Side-chain replacements in a nanobody against a Lawsonella DUF4298 protein

Our target was a DUF4298 domain-containing protein from Lawsonella: MDDKKLLARIEEMESILNRLTTLLSEADGLLTEVEGAVPSYEKIKEYYCGPLQREDVEAYDAGKIPPDVPCGILSEDAIYDLFFEYQNTAIHMLELATTMVKTA

Our starting nanobody, numbered sequentially rather than by an antibody scheme, was: QVQLVESGGGLVQAGGSLRLSCAASGSDISKHAMGWYRQAPGKQRELVATILNYGFTIYADSVKGRFTISRDNAKNTVYLQMNSLKPEDTAVYYCRHYDPKRRGTSSYWGQGTQVTVSS

Co-folded model of the target and the binder:
């Protein structure tokens, strides 16, 4: 084998190894953070599915919340966007895991 | 130009059942969040149930175990099966179509159908 072909192949494979090793480590870190955030998501669901979010909207409409307090949580659309993104992220993870298992 | 037409409301005795339908046109409901909301006189409109595009469902605590949201994609229709009805379920029920676009997207709402539960 040509010495240049040998070295080029090793360089390419080393580069791929390093990139995949880094990428998988970073992915695991993010997945751990998302796993830890599941209870926080459930807390928002409980807030919206029970009476509390509507009670806080009523307090907002009655002028009881200072105008400089961020109130994005009182928007149904913001909460619906979160539900949608959570579902889509979960489906994406299932599809990716299927691909990775099939190629392992 | 999504249009939503609710039907199936009416008067029912406590403990009874009703099934609401929401026929959609102008949009493929299988790609969107669809839901049921209700508004009693003098109260805010509130969530009853929602079904997301992959079939995940979310229910208000007050209806869990009694109400079931479902859809028939072939008929482009969303349903709400309401069992064990209580007088506090009395309200106008609205169908909602929600597009999760990042631009502060519109919901489309139906005209509403009255549900009255007598004790």
């Amino acid at each position: 084998m040509d010495d240049k072909k040998l070295l080029a192949r090793i360089e390419e494979m080393e580069s791929i190894l390093n990139r995949l090793t880094t990428l998988l480590s970073e992915a695991d870190g993010l997945l751990t953070e998302v796993e830890g955030a599941v209870p926080s998501y459930e807390k928002i669901k409980e807030y919206y599915c029970g009476p509390l979010q509507r009670e806080d909207v009523e307090a907002y409409d009655a002028g009881k919340i200072p105008p400089d307090v961020p109130c994005g949580i009182l928007s149904e659309d913001a909460i619906y966007d979160l539900f949608f993104e959570y579902q889509n992220t979960a489906i994406h993870m299932l599809e990716l895991a299927t691909t990775m298992v099939k190629t392992a | 130009q999504v249009q939503l037409v609710e039907s199936g409301g009416g008067l029912v005795q406590a403990g009874g059942s009703l099934r609401l339908s929401c026929a959609a046109s102008g949009s493929d409901i299988s790609k969107h969040a669809m839901g049921w909301y209700r508004q009693a006189p003098g109260k805010q409109r509130e969530l009853v149930a929602t079904i997301l595009n992959y079939g995940f469902t979310i229910y208000a605590d007050s209806v869990k175990g009694r109400f079931t949201i479902s859809r028939d994609n072939a008929k482009n229709t969303v349903y709400l099966q309401m069992n064990s009805l209580k007088p506090e379920d009395t309200a106008v029920y609205y169908c909602r179509h929600y597009d999760p676009k990042r631009r502060g997207t519109s919901s489309y709402w139906g005209q509403g159908t009255q549900v009255t539960v007598s004790s």

Every structure and binding effect here was computed rather than measured.

1. We began with binder tyrosine 54 to serine and isoleucine 58 to alanine, both in CDR2. The variant seemed, by prediction, to bind far less strongly than the parent sequence, our starting design. Tyr54 had rested against target Gln87 and Ile91, with its backbone hydrogen-bonded to Gln87, while Ile58 had covered target Phe83. Both replacements removed nonpolar surface, but the variant could not be placed reliably, and we could not apportion the loss.

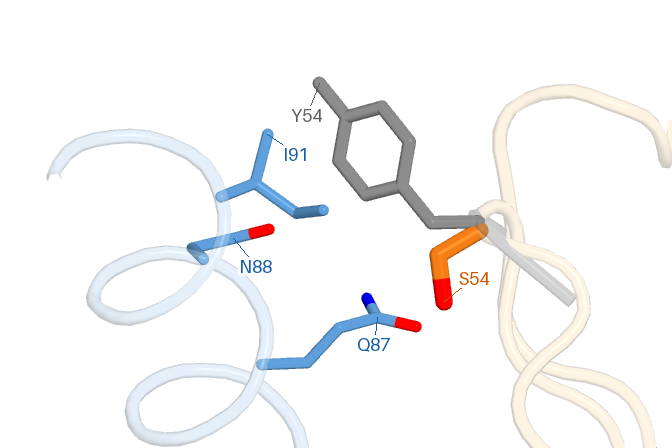
Tyrosine 54 to serine near target Gln87, Asn88 and Ile91, overlaid on the parent pose, with the old side chain gray, the new one orange and target residues blue. Throughout, dashed lines are the polar contacts of just the one model drawn; only those that persist from model to model count as bonds in the text.

2. Swapping binder asparagine 53 to aspartate, in CDR2, left a much weaker predicted binder, with no dependable position on the target. Asn53 had lain against target Phe84 and hydrogen-bonded to Gln87. Aspartate has nearly the same shape, so the likely trouble was chemical: it lacked the amide's hydrogen-bond donor and brought a negative charge beside an aromatic ring.

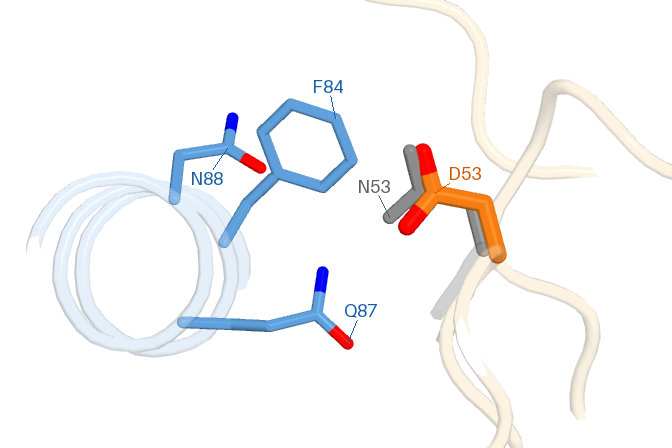
Asparagine 53 to aspartate, overlaid on the parent pose, with target Phe84, Gln87 and Asn88.

3. For binder tyrosine 54 to tryptophan with arginine 96 to asparagine, the affinity prediction was a steep decline from the parent sequence. Arg96, in CDR3, had formed a salt bridge with target Asp77 and leaned on Tyr80. A short, neutral asparagine could not supply that bridge, and tryptophan needed more room beside target Gln87 and Ile91. Without a trustworthy complex, either replacement remained a possible cause.

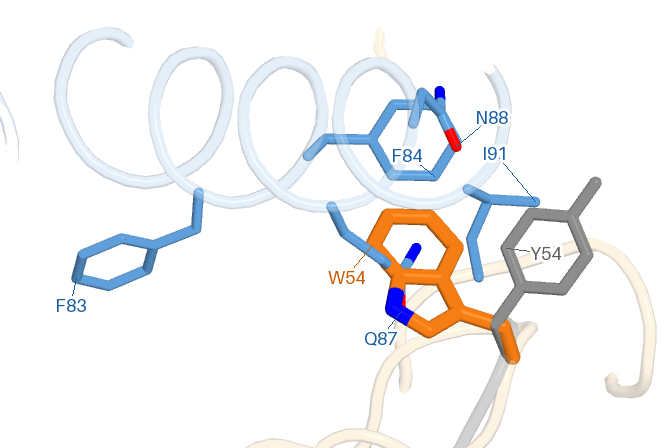
Tyrosine 54 to tryptophan, overlaid on the parent pose, with target Phe83, Phe84, Gln87, Asn88 and Ile91.

4. Next came binder histidine 32 to glycine, in CDR1, and leucine 52 to phenylalanine, in CDR2. One would have expected this variant to bind more tightly than the parent sequence, and it became the new parent. Leu52 had met target Phe83 and Gln87; the phenyl ring kept both and reached Phe84 too. His32 had made no lasting contact, and Gly32 only grazed Phe84. Fuller coverage of the aromatic patch was a plausible explanation, though neither replacement was tested alone.

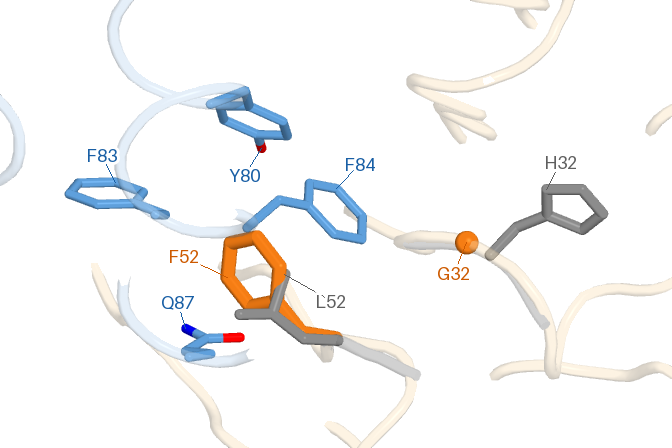
Leucine 52 to phenylalanine and histidine 32 to glycine, with target Tyr80, Phe83, Phe84 and Gln87.

5. With binder alanine 33 to glycine, in CDR1, predicted binding improved, and we carried the replacement forward. Ala33 had brushed target Tyr80 and Phe84, whereas glycine brushed only Tyr80. The gains appeared elsewhere: binder Arg45 formed a salt bridge with target Glu76, and binder Asn53 hydrogen-bonded to target Asn88. Removing a methyl group may have let the two surfaces settle together more comfortably.

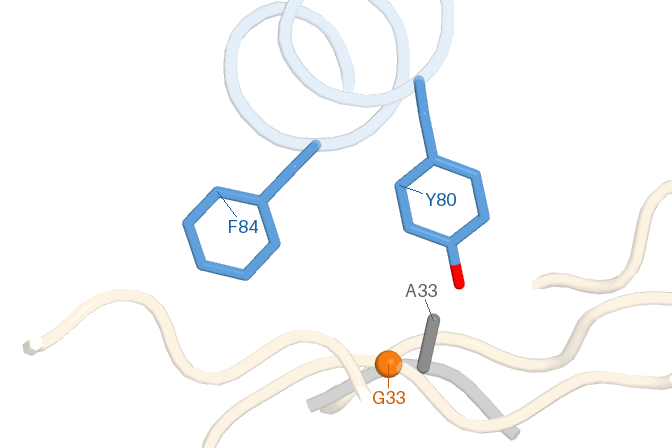
Alanine 33 to glycine, with target Tyr80 and Phe84.

6. Per the model, binder glycine 33 to aspartate with serine 107 to glutamate probably lowered affinity sharply, and no convincing binding arrangement emerged. Gly33 had sat at the edge of target Tyr80, and Ser107, in CDR3, at the edge of target Asp77. One new carboxylate might have crowded an aromatic ring and the other repelled an acid, but this variant could not separate those effects.

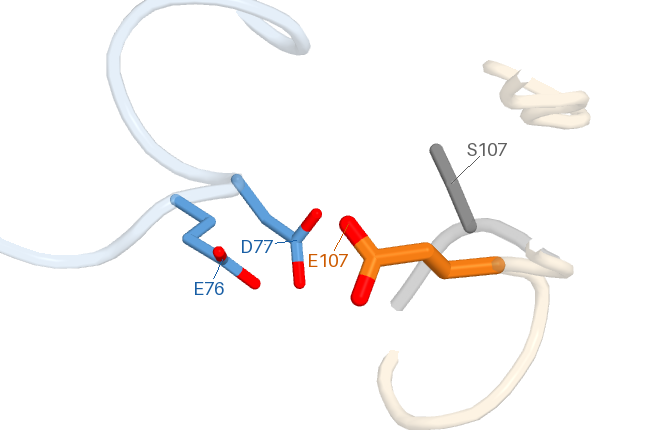
Serine 107 to glutamate, overlaid on the parent pose, with target Glu76 and Asp77.

7. The variant with binder phenylalanine 52 to isoleucine and serine 106 to leucine seemed, in the calculations, to bind much less strongly than the parent sequence. Phe52 by then spanned target Tyr80, Phe83, Phe84 and Gln87, while Ser106, in CDR3, only skimmed target Asp77. A branched isoleucine may have fitted poorly among those rings, or Leu106 may have been unwelcome beside a charge. The modelled complex was too uncertain to decide.

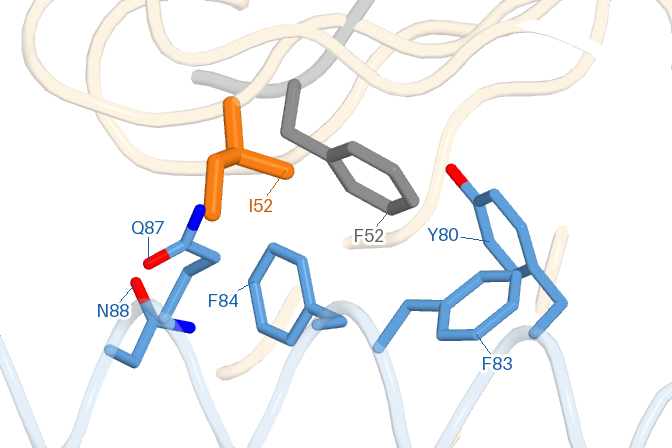
Phenylalanine 52 to isoleucine, with target Tyr80, Phe83, Phe84, Gln87 and Asn88.

8. Introducing binder glycine 32 to tyrosine and tyrosine 54 to serine left a predicted binder about as good as the parent sequence, which we kept. Tyr32 found no stable partner. Tyr54 had lain on target Asn88 and Ile91; serine still touched Ile91 and hydrogen-bonded to Gln87. Binder Asn53 lost its bond to target Asn88, while framework Tyr37 gained contact with target Glu76 and Tyr80. These shifts may have balanced, and a ring at position 54 was apparently dispensable in this setting.

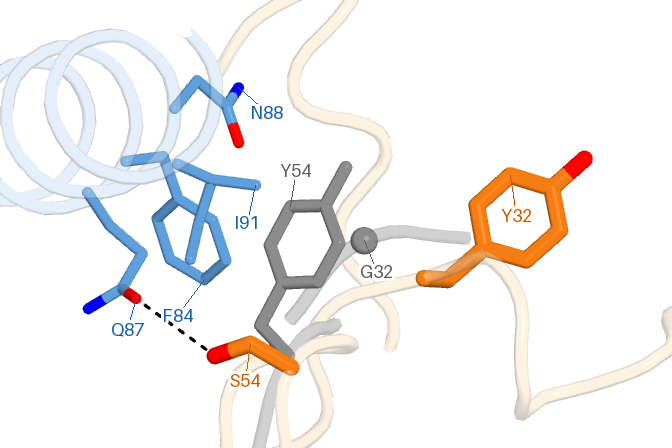
Tyrosine 54 to serine and glycine 32 to tyrosine, with target Phe84, Gln87, Asn88 and Ile91.

9. For binder lysine 101 to arginine, in CDR3, the affinity prediction showed no real departure from the parent sequence, so the lysine stayed. Neither side chain held a contact with the target. Exchanging one positive residue for another away from the interface presumably gave the target little to notice.

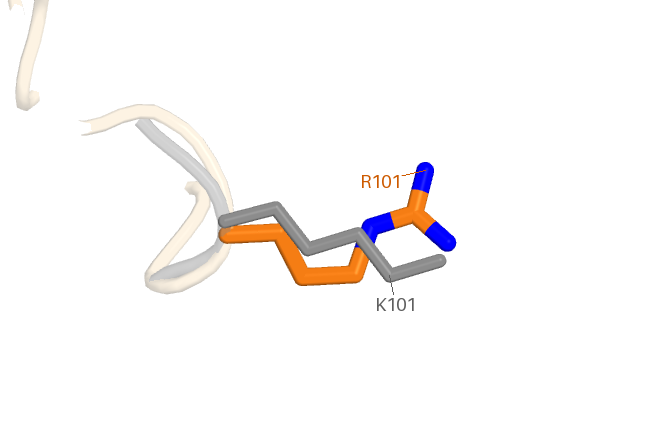
Lysine 101 to arginine, with no target residue near enough to be drawn.

10. With binder glycine 32 to tryptophan and serine 106 to methionine, one would have expected weaker binding than with the parent sequence. For all its size, Trp32 only grazed target Phe84, as glycine had. Met106 lost the serine's faint touch on target Asp77, and the bond from binder Asn53 to target Asn88 disappeared. That bond had also vanished in variant 8 without a net penalty, so the contacts did not fully explain this decline.

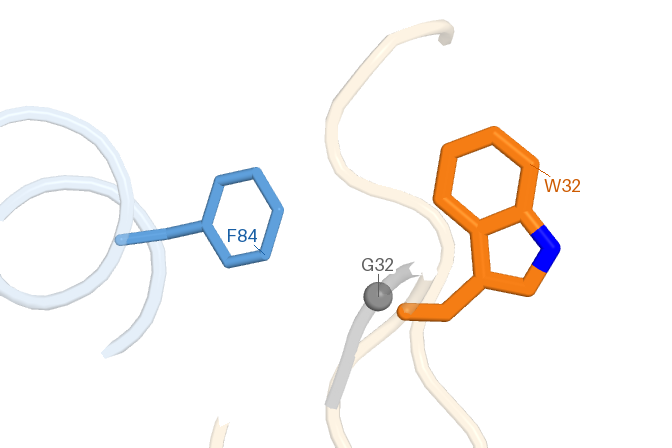
Glycine 32 to tryptophan, with target Phe84.

11. With binder serine 107 to aspartate, predicted binding weakened. Where serine had made marginal contact with target Asp77, the replacement set two negative charges close together. Across the interface, binder Asn53 and Tyr54 both lost hold of target Asn88. Repulsion was the natural inference, and it agreed with the poor result for the variant carrying glutamate here.

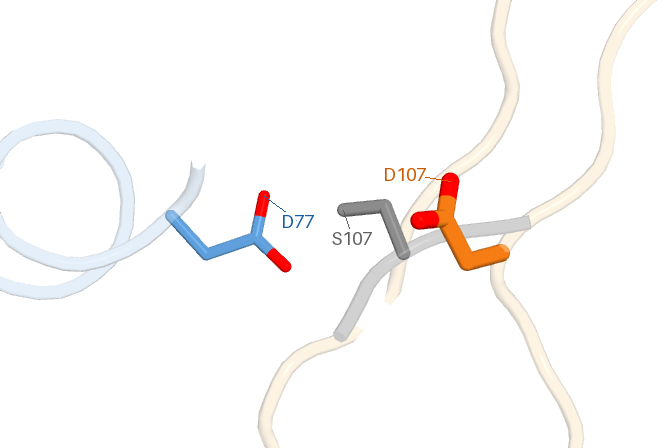
Serine 107 to aspartate, with target Asp77.

12. Per the model, binder isoleucine 58 to proline probably reduced affinity greatly, leaving the nanobody without a well-defined placement. Ile58 had provided a hydrophobic partner for target Phe83. Proline has less reach, lacks a backbone amide hydrogen and restricts the chain's geometry, so it may have both uncovered Phe83 and distorted this end of CDR2.

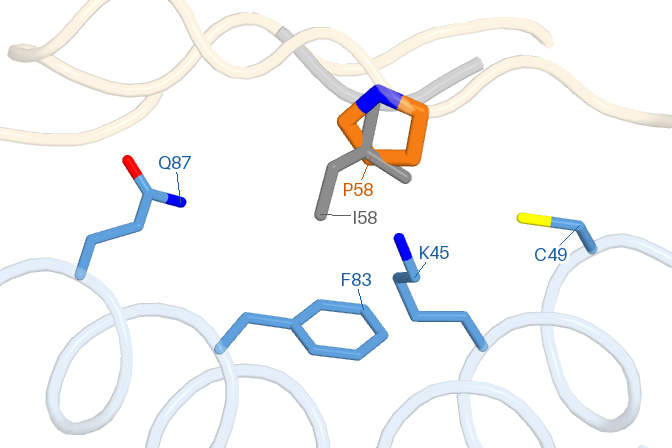
Isoleucine 58 to proline, with target Lys45, Cys49, Phe83 and Gln87.

13. We then made binder tyrosine 98 to leucine and arginine 103 to lysine, both in CDR3. This variant seemed, by prediction, to bind more strongly than the parent sequence, and it took over as parent. Leu98 gave up the tyrosine's hydrogen bond to target Asp81 but kept its packing against Tyr80, Asp81 and Phe84. Binder Tyr37 gained contact with target Tyr80, and binder Trp109 with target Glu76. Position 103 had no persistent contact before or after, so a better fit around leucine was the likelier cause, though it was not isolated.

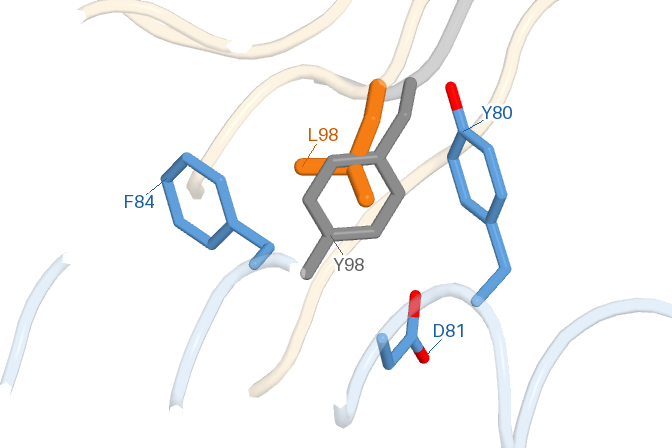
Tyrosine 98 to leucine, with target Tyr80, Asp81 and Phe84.

14. Swapping binder lysine 31 to tyrosine, in CDR1, together with tyrosine 54 to serine, left a weaker predicted binder. Lys31 had skimmed target Phe84, but Tyr31 engaged nothing consistently. Ser54 again hydrogen-bonded to target Gln87, yet this time neither it nor binder Phe56 lay against target Ile91, and binder Asn53 lost its bond to target Asn88. Uncovering Ile91 may have distinguished this case from variant 8, although the accompanying replacement and the parent also differed.

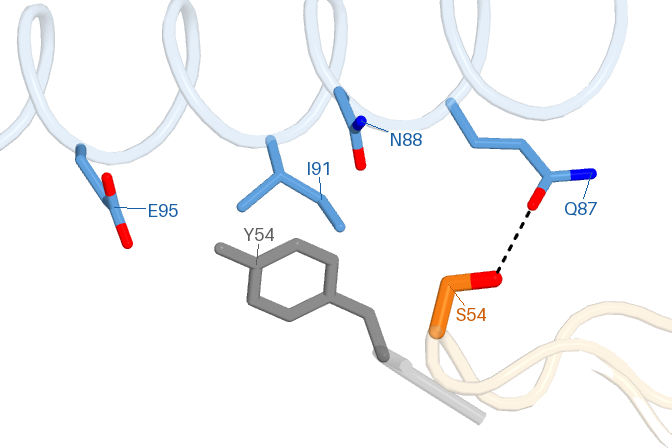
Tyrosine 54 to serine, with target Gln87, Asn88, Ile91 and Glu95.

15. For binder glycine 33 to alanine, which restored the original residue, the affinity prediction was a decline from the parent sequence. Alanine made fuller contact with target Tyr80 than glycine had, but three binder contacts were lost: Phe52 with target Tyr80, Tyr54 with target Asn88, and Trp109 with target Glu76. As variant 5 had suggested, the methyl group appeared to act as a wedge that kept better partners apart.

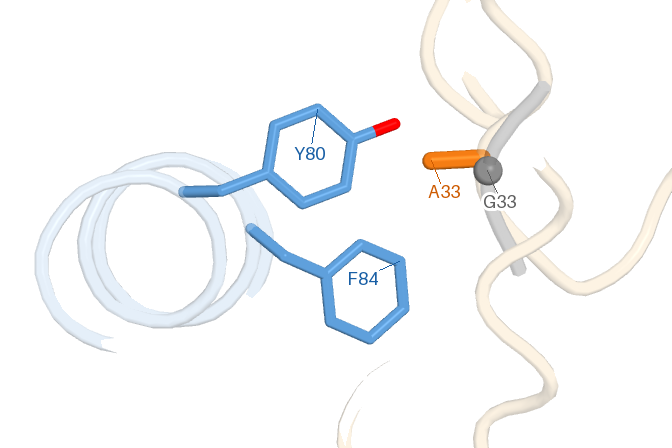
Glycine 33 to alanine, with target Tyr80 and Phe84.

16. Given binder tyrosine 54 to arginine and isoleucine 58 to valine, one would have expected the variant to bind more weakly than the parent sequence. Arg54 kept contact with target Ile91 but lost Asn88, while the shorter Val58 kept target Phe83 but no longer reached Lys45. Binder Arg96 gained a salt bridge to target Glu76, and binder Gln44 let go of target Val57 and Asp61. Thinner packing may have outweighed the new bridge, with either replacement possibly responsible.

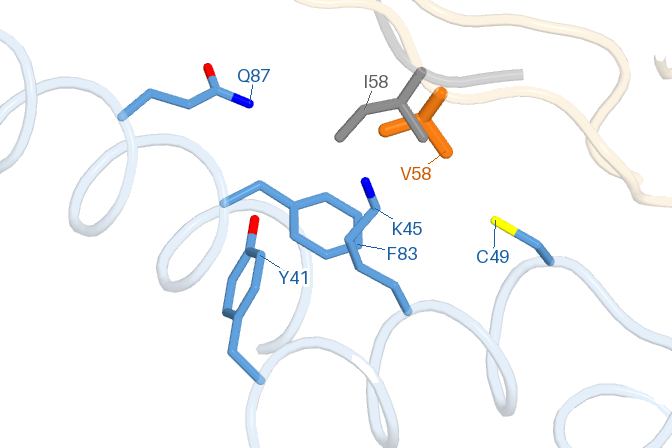
Isoleucine 58 to valine, with target Tyr41, Lys45, Cys49, Phe83 and Gln87.

The best design overall was variant 13, which carried Gly32, Gly33, Phe52, Leu98 and Lys103. It was predicted to bind far better than the starting nanobody, with moderate confidence in the modelled interface.

Its sequence was: QVQLVESGGGLVQAGGSLRLSCAASGSDISKGGMGWYRQAPGKQRELVATIFNYGFTIYADSVKGRFTISRDNAKNTVYLQMNSLKPEDTAVYYCRHLDPKRKGTSSYWGQGTQVTVSS

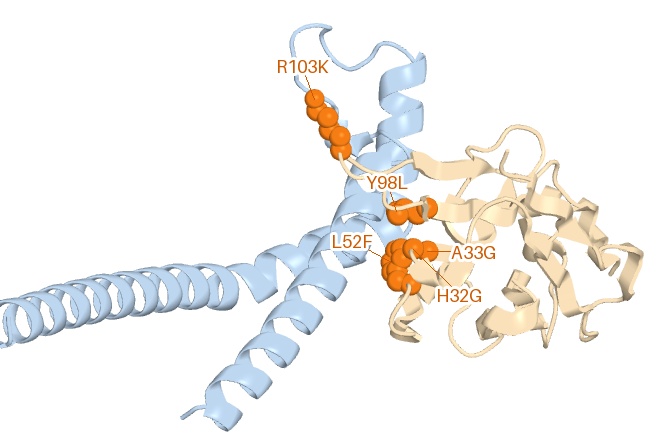
The whole final complex, with the target pale blue, the binder pale orange and the side chains that differ from the start as orange spheres.

What the predictions favored was close, uncrowded coverage of the helical face bearing target Tyr80, Phe83, Phe84, Gln87, Asn88 and Ile91. On the binder, that meant an aromatic ring at 52, a hydrophobic leucine at 98, isoleucine at 58 and glycine at 33, where even a methyl group was unfavorable. Position 53 suited a neutral amide. Tyr54 and Phe56 covered target Ile91, although serine at 54 was tolerated in one setting.

Around this core, the favored design met the target's acids with positive or neutral polar groups: binder Arg96 at Asp77, Arg45 at Glu76 and Thr105 at Asp81. The framework contributed too, with binder Tyr37 and Leu47 against target Tyr48, and binder Glu46 paired with target Arg54, though these positions were never varied.

The predictions argued most directly against aspartate at binder positions 53 and 107, alanine at 33 and proline at 58. Paired replacements also counselled caution about removing Arg96 or Phe52 and about shortening Ile58, while variants with large aromatic side chains at 31 or 32 brought no predicted gain.